# Reading the interface between a minibinder and YbeY

The starting design is a 69-residue helical minibinder set against the endoribonuclease YbeY from Pseudomonadota. All structures and binding outcomes described here come from computation, not measurement.

Target sequence: MLCMIVYDIEIKSKKWVAEKNIEHFIELVLNKIIAQTLLKKYLKKTNLLQINISLLSDQQIKKINQKYRKKNKATNVLSFANLDEKEINLLGLEKVINNLSNLILGEIVLGYETIKKEAKQANKNFNDHLTHMLVHAVLHLLGYDHEQDDMAEIMEKFEIKILKKFDIANPYLLIDKLN

Starting binder sequence: GEAAVLNDLARGDRKARLRAYRVLRDELGPREAARIVQLYDRFRANPDRYGFDPARPAFTIDELRRLVR

The binder lays its second and third helices across a set of target strands and neighbouring loops. From the second helix, Arg14 lies by the target's Val6, Arg17 hydrogen-bonds to the target's Gln50, and Leu18 rests against the target's Asp8. Binder Tyr21 leans on the target's Asn52 and hydrogen-bonds to its Glu107. Binder Arg22 forms salt bridges with the target's Asp8 and Glu10, and binder Arg25 with the target's Glu10 and Glu107.

From the third helix, Pro30 meets the target's Phe80 and Glu107, while Ala34, Val37 and Gln38 gather around the target's Ile104. Binder Arg35 and Gln38 hydrogen-bond to the target's Asn82, and binder Asp41 to its Asn102.

Each trial makes one swap in the working design, the best-ranked binder up to that point, and is compared with it.

## Trial 1: Asp41Leu

With Asp41Leu, in the binder's third helix, the modelled interface improves. The aspartate offers a hydrogen bond to the target's Asn102. Leucine gives that up and settles against both Asn102 and Ile104 of the target. Elsewhere, binder Arg17 gains contact with the target's Leu48, while binder Pro30 and Gln38 ease away from the target's Glu107 and Ile104, respectively.

A carboxylate is costly to strip of water, and beside a hydrophobic residue its hydrogen bond probably repays less than nonpolar contact does. Leu41 enters the working design.

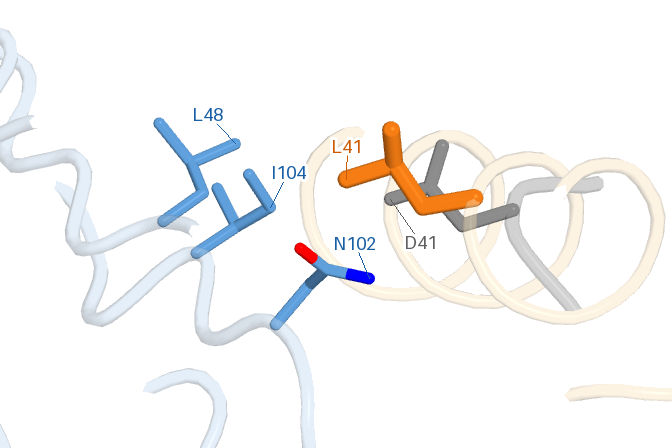
Asp41Leu beside the target's Leu48, Asn102 and Ile104, with the old side chain gray, the new one orange and target residues blue. Here and below, any dashes link polar atoms that lie close in one sampled model; some don't hold up in repeat predictions, and the text doesn't count them.

## Trial 2: Asp26Ile

Asp26Ile, in the second helix, ranks far lower. In the working design, the aspartate forms a salt bridge with Lys12 on a target loop. Isoleucine cannot pair with that charge and merely grazes the target's Lys67. Binder Arg25 also lies near the target's Lys12, so the aspartate may help offset their repulsion. The working design keeps Asp26.

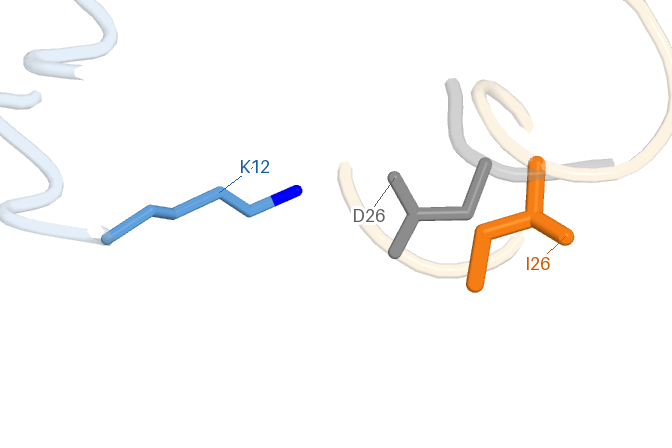
Asp26Ile shown with the target's Lys12.

## Trial 3: Tyr21Phe

The predicted effect of Tyr21Phe, in the second helix, is negative. Tyrosine lies against the target's Asn52 and Glu107 and hydrogen-bonds to the latter. Phenylalanine stays on Asn52 but loses Glu107 altogether, and the salt bridge from binder Asp26 to the target's Lys12 also disappears. Added packing by binder Pro30, Gln38 and Leu41 does not compensate.

The two side chains differ only by a hydroxyl, which suggests that its bond to the target's glutamate helps seat this helix. Tyr21 stays.

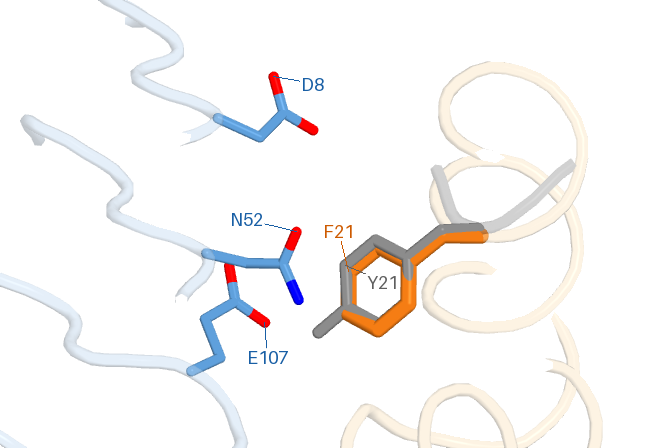
Tyr21Phe among the target's Asp8, Asn52 and Glu107.

## Trial 4: Gln38Glu

Gln38Glu, in the third helix, is expected to reduce affinity. Both side chains hydrogen-bond to the target's Asn82 and to the backbone of its Ile104, although the packing shifts from the target's Leu103 to Ile104. Binder Leu18 gains contact with the target's Val6. Meanwhile, binder Arg17, Tyr21 and Leu41 lose their packing against the target's Leu48, Glu107 and Ile104, respectively.

Since its hydrogen-bond partners are unchanged, the likelier trouble is a negative charge among hydrophobic side chains, together with the loosening elsewhere. The working design retains glutamine.

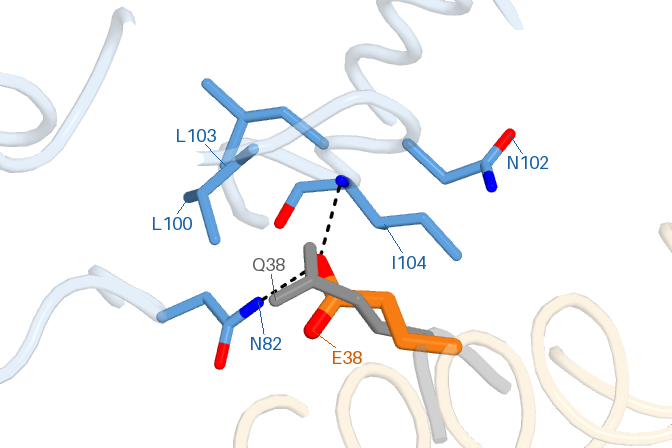
Gln38Glu with the target's Asn82, Leu100, Asn102, Leu103 and Ile104.

## Trial 5: Arg17Asn

When Arg17Asn is made in the second helix, the modelled interface deteriorates. Arginine both rests against the target's Leu48 and hydrogen-bonds to its Gln50. Asparagine finds no lasting partner, and binder Gln38 and Leu41 also slip from the target's Leu103 and Ile104, respectively. Asparagine can form hydrogen bonds, but it appears too short to do so from here. Arg17 is kept.

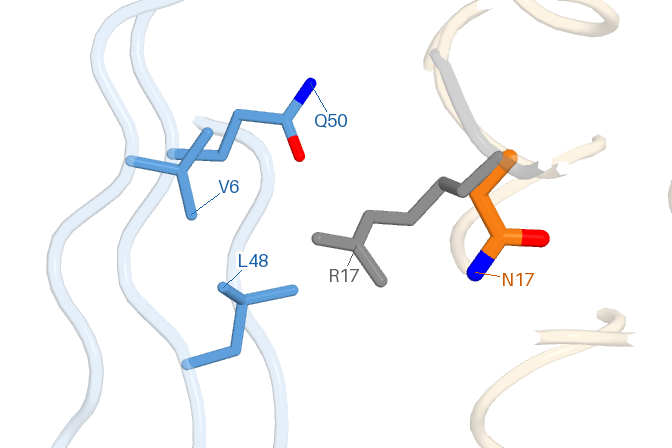
Arg17Asn opposite the target's Val6, Leu48 and Gln50.

## Trial 6: Arg17Val

Arg17Val has a strongly negative predicted effect. The arginine's contacts with the target's Leu48 and Gln50 cannot be compared with new ones, because the variant is not placed reliably on the target. Valine has neither the reach nor the polar tip of arginine, which plausibly contributes, though the severity of the drop is unexplained. The working design is unchanged.

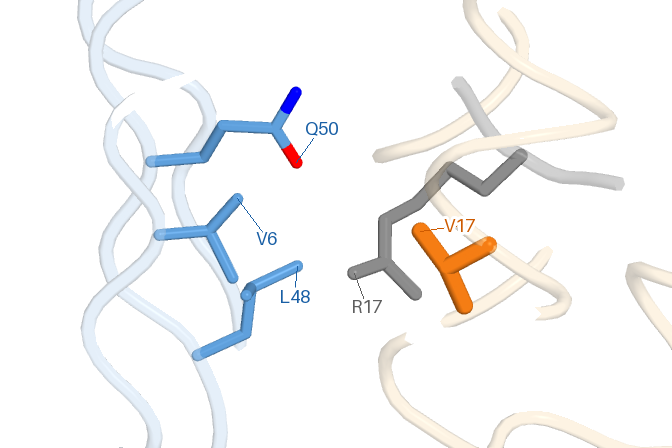
Arg17Val and the target's Val6, Leu48 and Gln50.

## Trial 7: Arg14Asn

Arg14Asn, early in the second helix, ranks higher. The arginine only brushes the target's Val6, and asparagine is similarly light against the target's Met4 and Val6. Nearby, binder Leu18 gains contact with that valine.

These small changes do not clearly explain the gain. One possibility is that a compact, neutral residue suits this nonpolar edge better than a long, charged one with no acidic partner. Asn14 joins Leu41 in the working design.

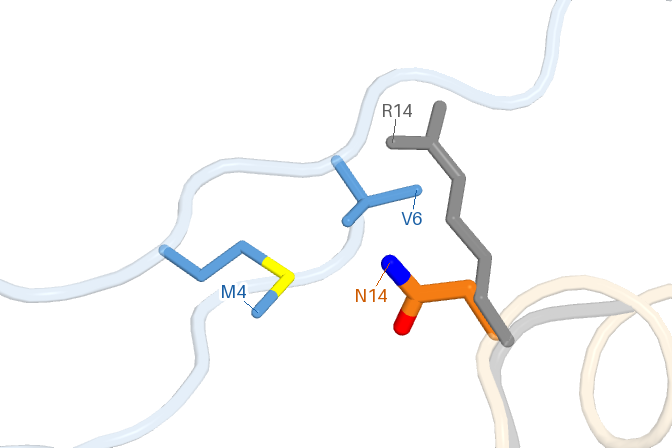
Arg14Asn next to the target's Met4 and Val6.

## Trial 8: Ala55Glu

Ala55Glu, in a binder loop, leaves the ranking about level. Neither alanine nor glutamate makes a persistent contact with the target, so the added charge presumably faces solvent and has little bearing on recognition. The swap is not carried forward.

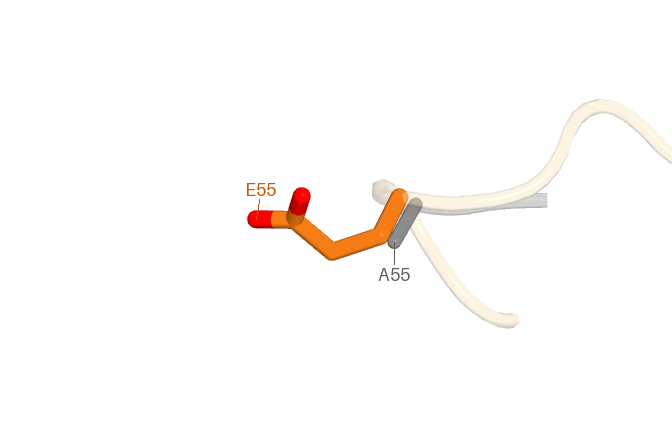
Ala55Glu, with no target residue near enough to be drawn.

## Trial 9: Arg25Pro

With Arg25Pro, in the second helix, the modelled interface deteriorates sharply. Arginine bridges the target's Glu10 and Glu107, despite the like charge of the target's Lys12 nearby. The proline variant yields no trustworthy binding arrangement.

Proline removes the positive charge and also lacks the backbone NH that a helix uses for hydrogen bonding. Either could be responsible, and this trial cannot separate them. Arg25 remains.

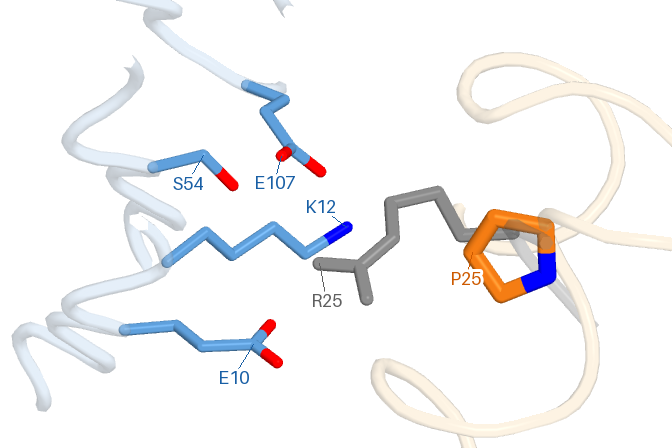
Arg25Pro, with the variant laid onto the earlier design's pose, near the target's Glu10, Lys12, Ser54 and Glu107.

## Trial 10: Leu41Asp

Leu41Asp, which restores the starting residue, is expected to reduce affinity greatly. In the current working design, leucine touches the target's Leu48, Asn102 and Ile104. Aspartate regains the hydrogen bond to Asn102 and stays against it, but loses both hydrophobic partners. Binder Tyr21 picks up a hydrogen bond to the target's Asn52, and binder Gln38 shifts from the target's Leu103 to Ile104.

The reversal agrees with the first trial, now with Asn14 present: nonpolar contact here seems worth more than the added hydrogen bonds. Leu41 stays.

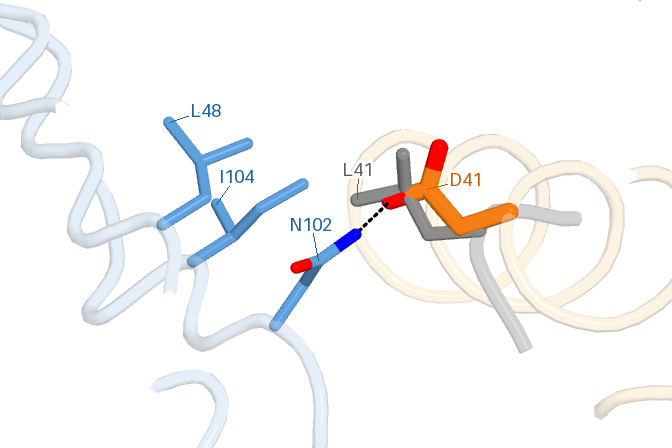
Leu41Asp facing the target's Leu48, Asn102 and Ile104.

## Trial 11: Pro30Gly

Pro30Gly, at the beginning of the third helix, ranks much lower. The proline ring nestles against the target's Tyr68 and Phe80, whereas the glycine variant has no dependable placement from which to read contacts.

Proline fits well in the first turn of a helix, and its ring is a good partner for aromatic side chains. Glycine removes that surface and frees the backbone, and both changes may count. The working design keeps Pro30.

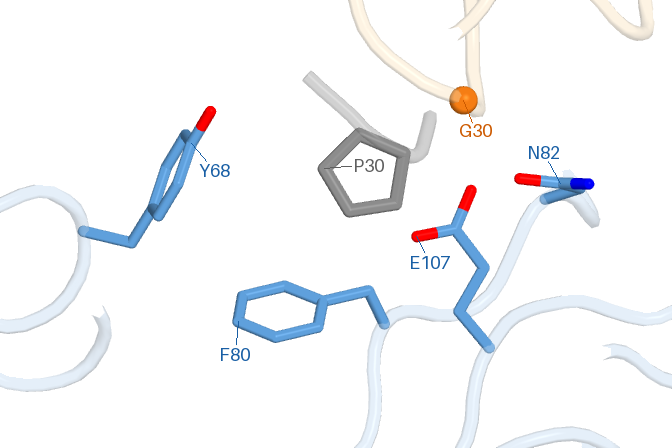
Pro30Gly with the target's Tyr68, Phe80, Asn82 and Glu107.

## Trial 12: Arg42Pro

The predicted effect of Arg42Pro, further along the third helix, is strongly negative. Arginine just skims the target's Leu100, and proline makes no sustained contact. Neighbouring binder Leu41 loses the target's Ile104, although binder Gln38 gains it.

So faint a side-chain contact is unlikely to account for so large a loss. More probably, proline distorts the helical turn that presents Leu41. Arg42 is retained.

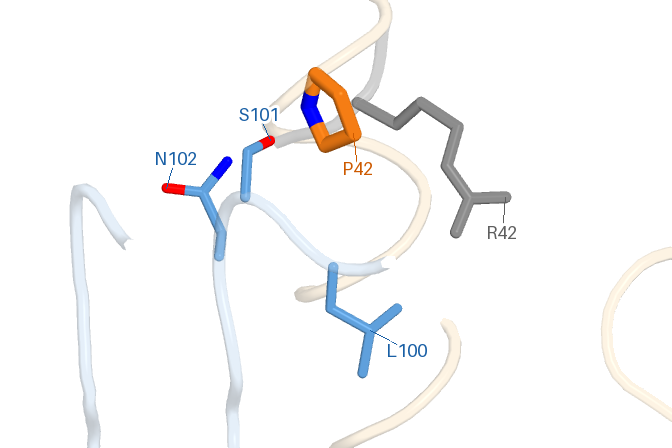
Arg42Pro near the target's Leu100, Ser101 and Asn102.

## Trial 13: Leu18Ile

Leu18Ile, in the second helix, is expected to enhance affinity. Leucine touches the target's Val6 and Asp8, while isoleucine keeps only Asp8, so the contacts do not account for the improvement. Isoleucine branches closer to the backbone and may simply fit this stretch of strand more comfortably. Ile18 is carried forward with Asn14 and Leu41.

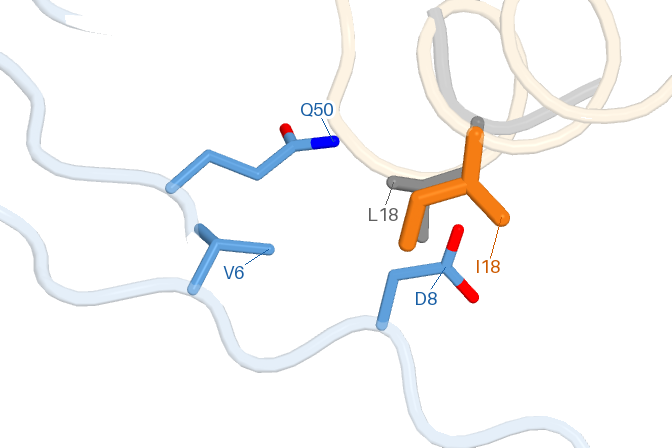
Leu18Ile across from the target's Val6, Asp8 and Gln50.

## Trial 14: Tyr21Arg

Under Tyr21Arg the modelled interface deteriorates severely. Tyrosine lies against the target's Asn52 and Glu107 and hydrogen-bonds to the glutamate. Arginine makes a salt bridge with Glu107 but loses the packing. The binder shifts on the target, and its Asp26 parts from the target's Lys12.

Taken with Tyr21Phe, this suggests that the site favors a ring and a hydrogen-bond donor together, since each replacement supplies only one. Tyr21 stays in the working design.

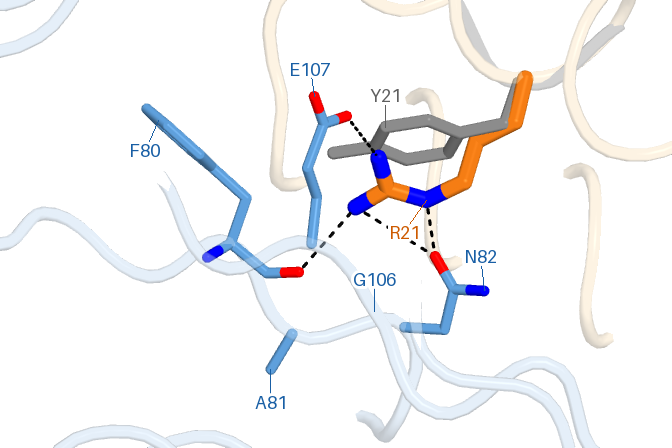
Tyr21Arg, with the old binder laid onto the new pose, near the target's Phe80, Ala81, Asn82, Gly106 and Glu107.

## Trial 15: Arg17Thr

Arg17Thr ranks lower. In place of arginine's contact with the target's Leu48 and hydrogen bond to its Gln50, threonine manages only a glancing touch on Gln50. Like asparagine and valine, it is much shorter than arginine, so reach is the likely common requirement. Threonine shares valine's branching yet fares less poorly, so branching alone cannot explain the valine result. The swap is dropped.

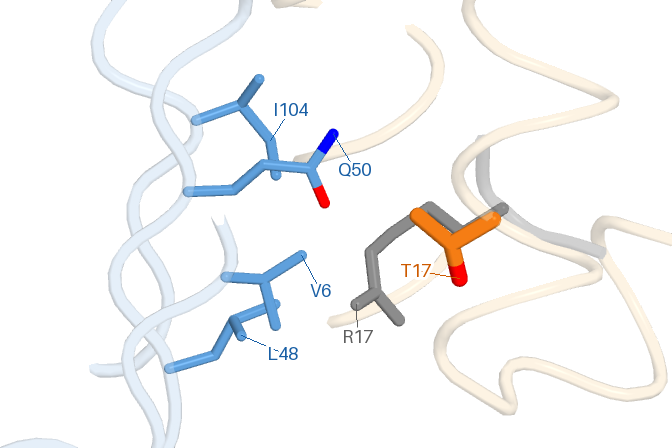
Arg17Thr with the target's Val6, Leu48, Gln50 and Ile104.

## The resulting design

The best design overall carries Arg14Asn, Leu18Ile and Asp41Leu. It ranks far higher than the starting design, and its interface is predicted with confidence.

Final binder sequence: GEAAVLNDLARGDNKARIRAYRVLRDELGPREAARIVQLYLRFRANPDRYGFDPARPAFTIDELRRLVR

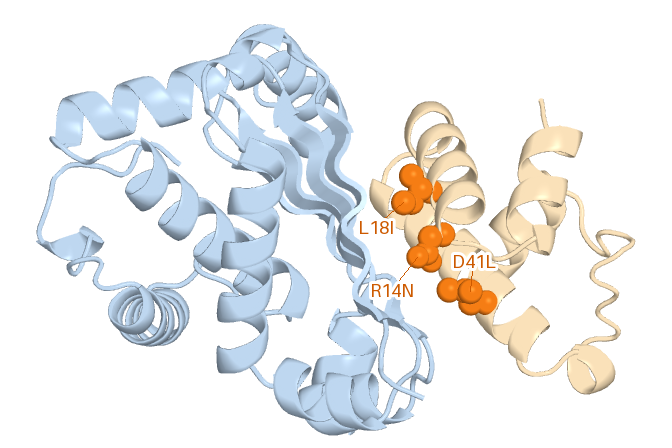
The whole final complex, with the target pale blue, the binder pale orange and the side chains that differ from the start as orange spheres.

## What YbeY wants from a binder

Along the second helix, the predictions favor charges matched to the target's: Arg22 and Arg25 facing its Asp8, Glu10 and Glu107, and Asp26 facing its Lys12. Binder position 21 does best with tyrosine, whose ring and hydroxyl engage the target's Asn52 and Glu107. Position 17 favors the reach of arginine, spanning the target's Leu48 and Gln50. At the edge, Asn14 and Ile18 are preferred, for less certain reasons.

Along the third helix, the predictions favor Pro30 against the target's Tyr68 and Phe80, nonpolar Leu41 by its Ile104, and neutral Gln38 bonded to that residue's backbone. Binder Ala34 and Val37 complete the cover of the target's Ile104, and binder Arg35 bonds to the backbone of its Asn82, but these positions, like Arg22, are untested.

The predictions argue against acidic residues at binder positions 38 and 41, short side chains at 17, an isoleucine in place of the charge at 26, glycine at 30, and proline at the helical positions 25 and 42. They also caution against judging a swap by a new hydrogen bond or salt bridge alone, since on this surface it can come at the price of the packing around it.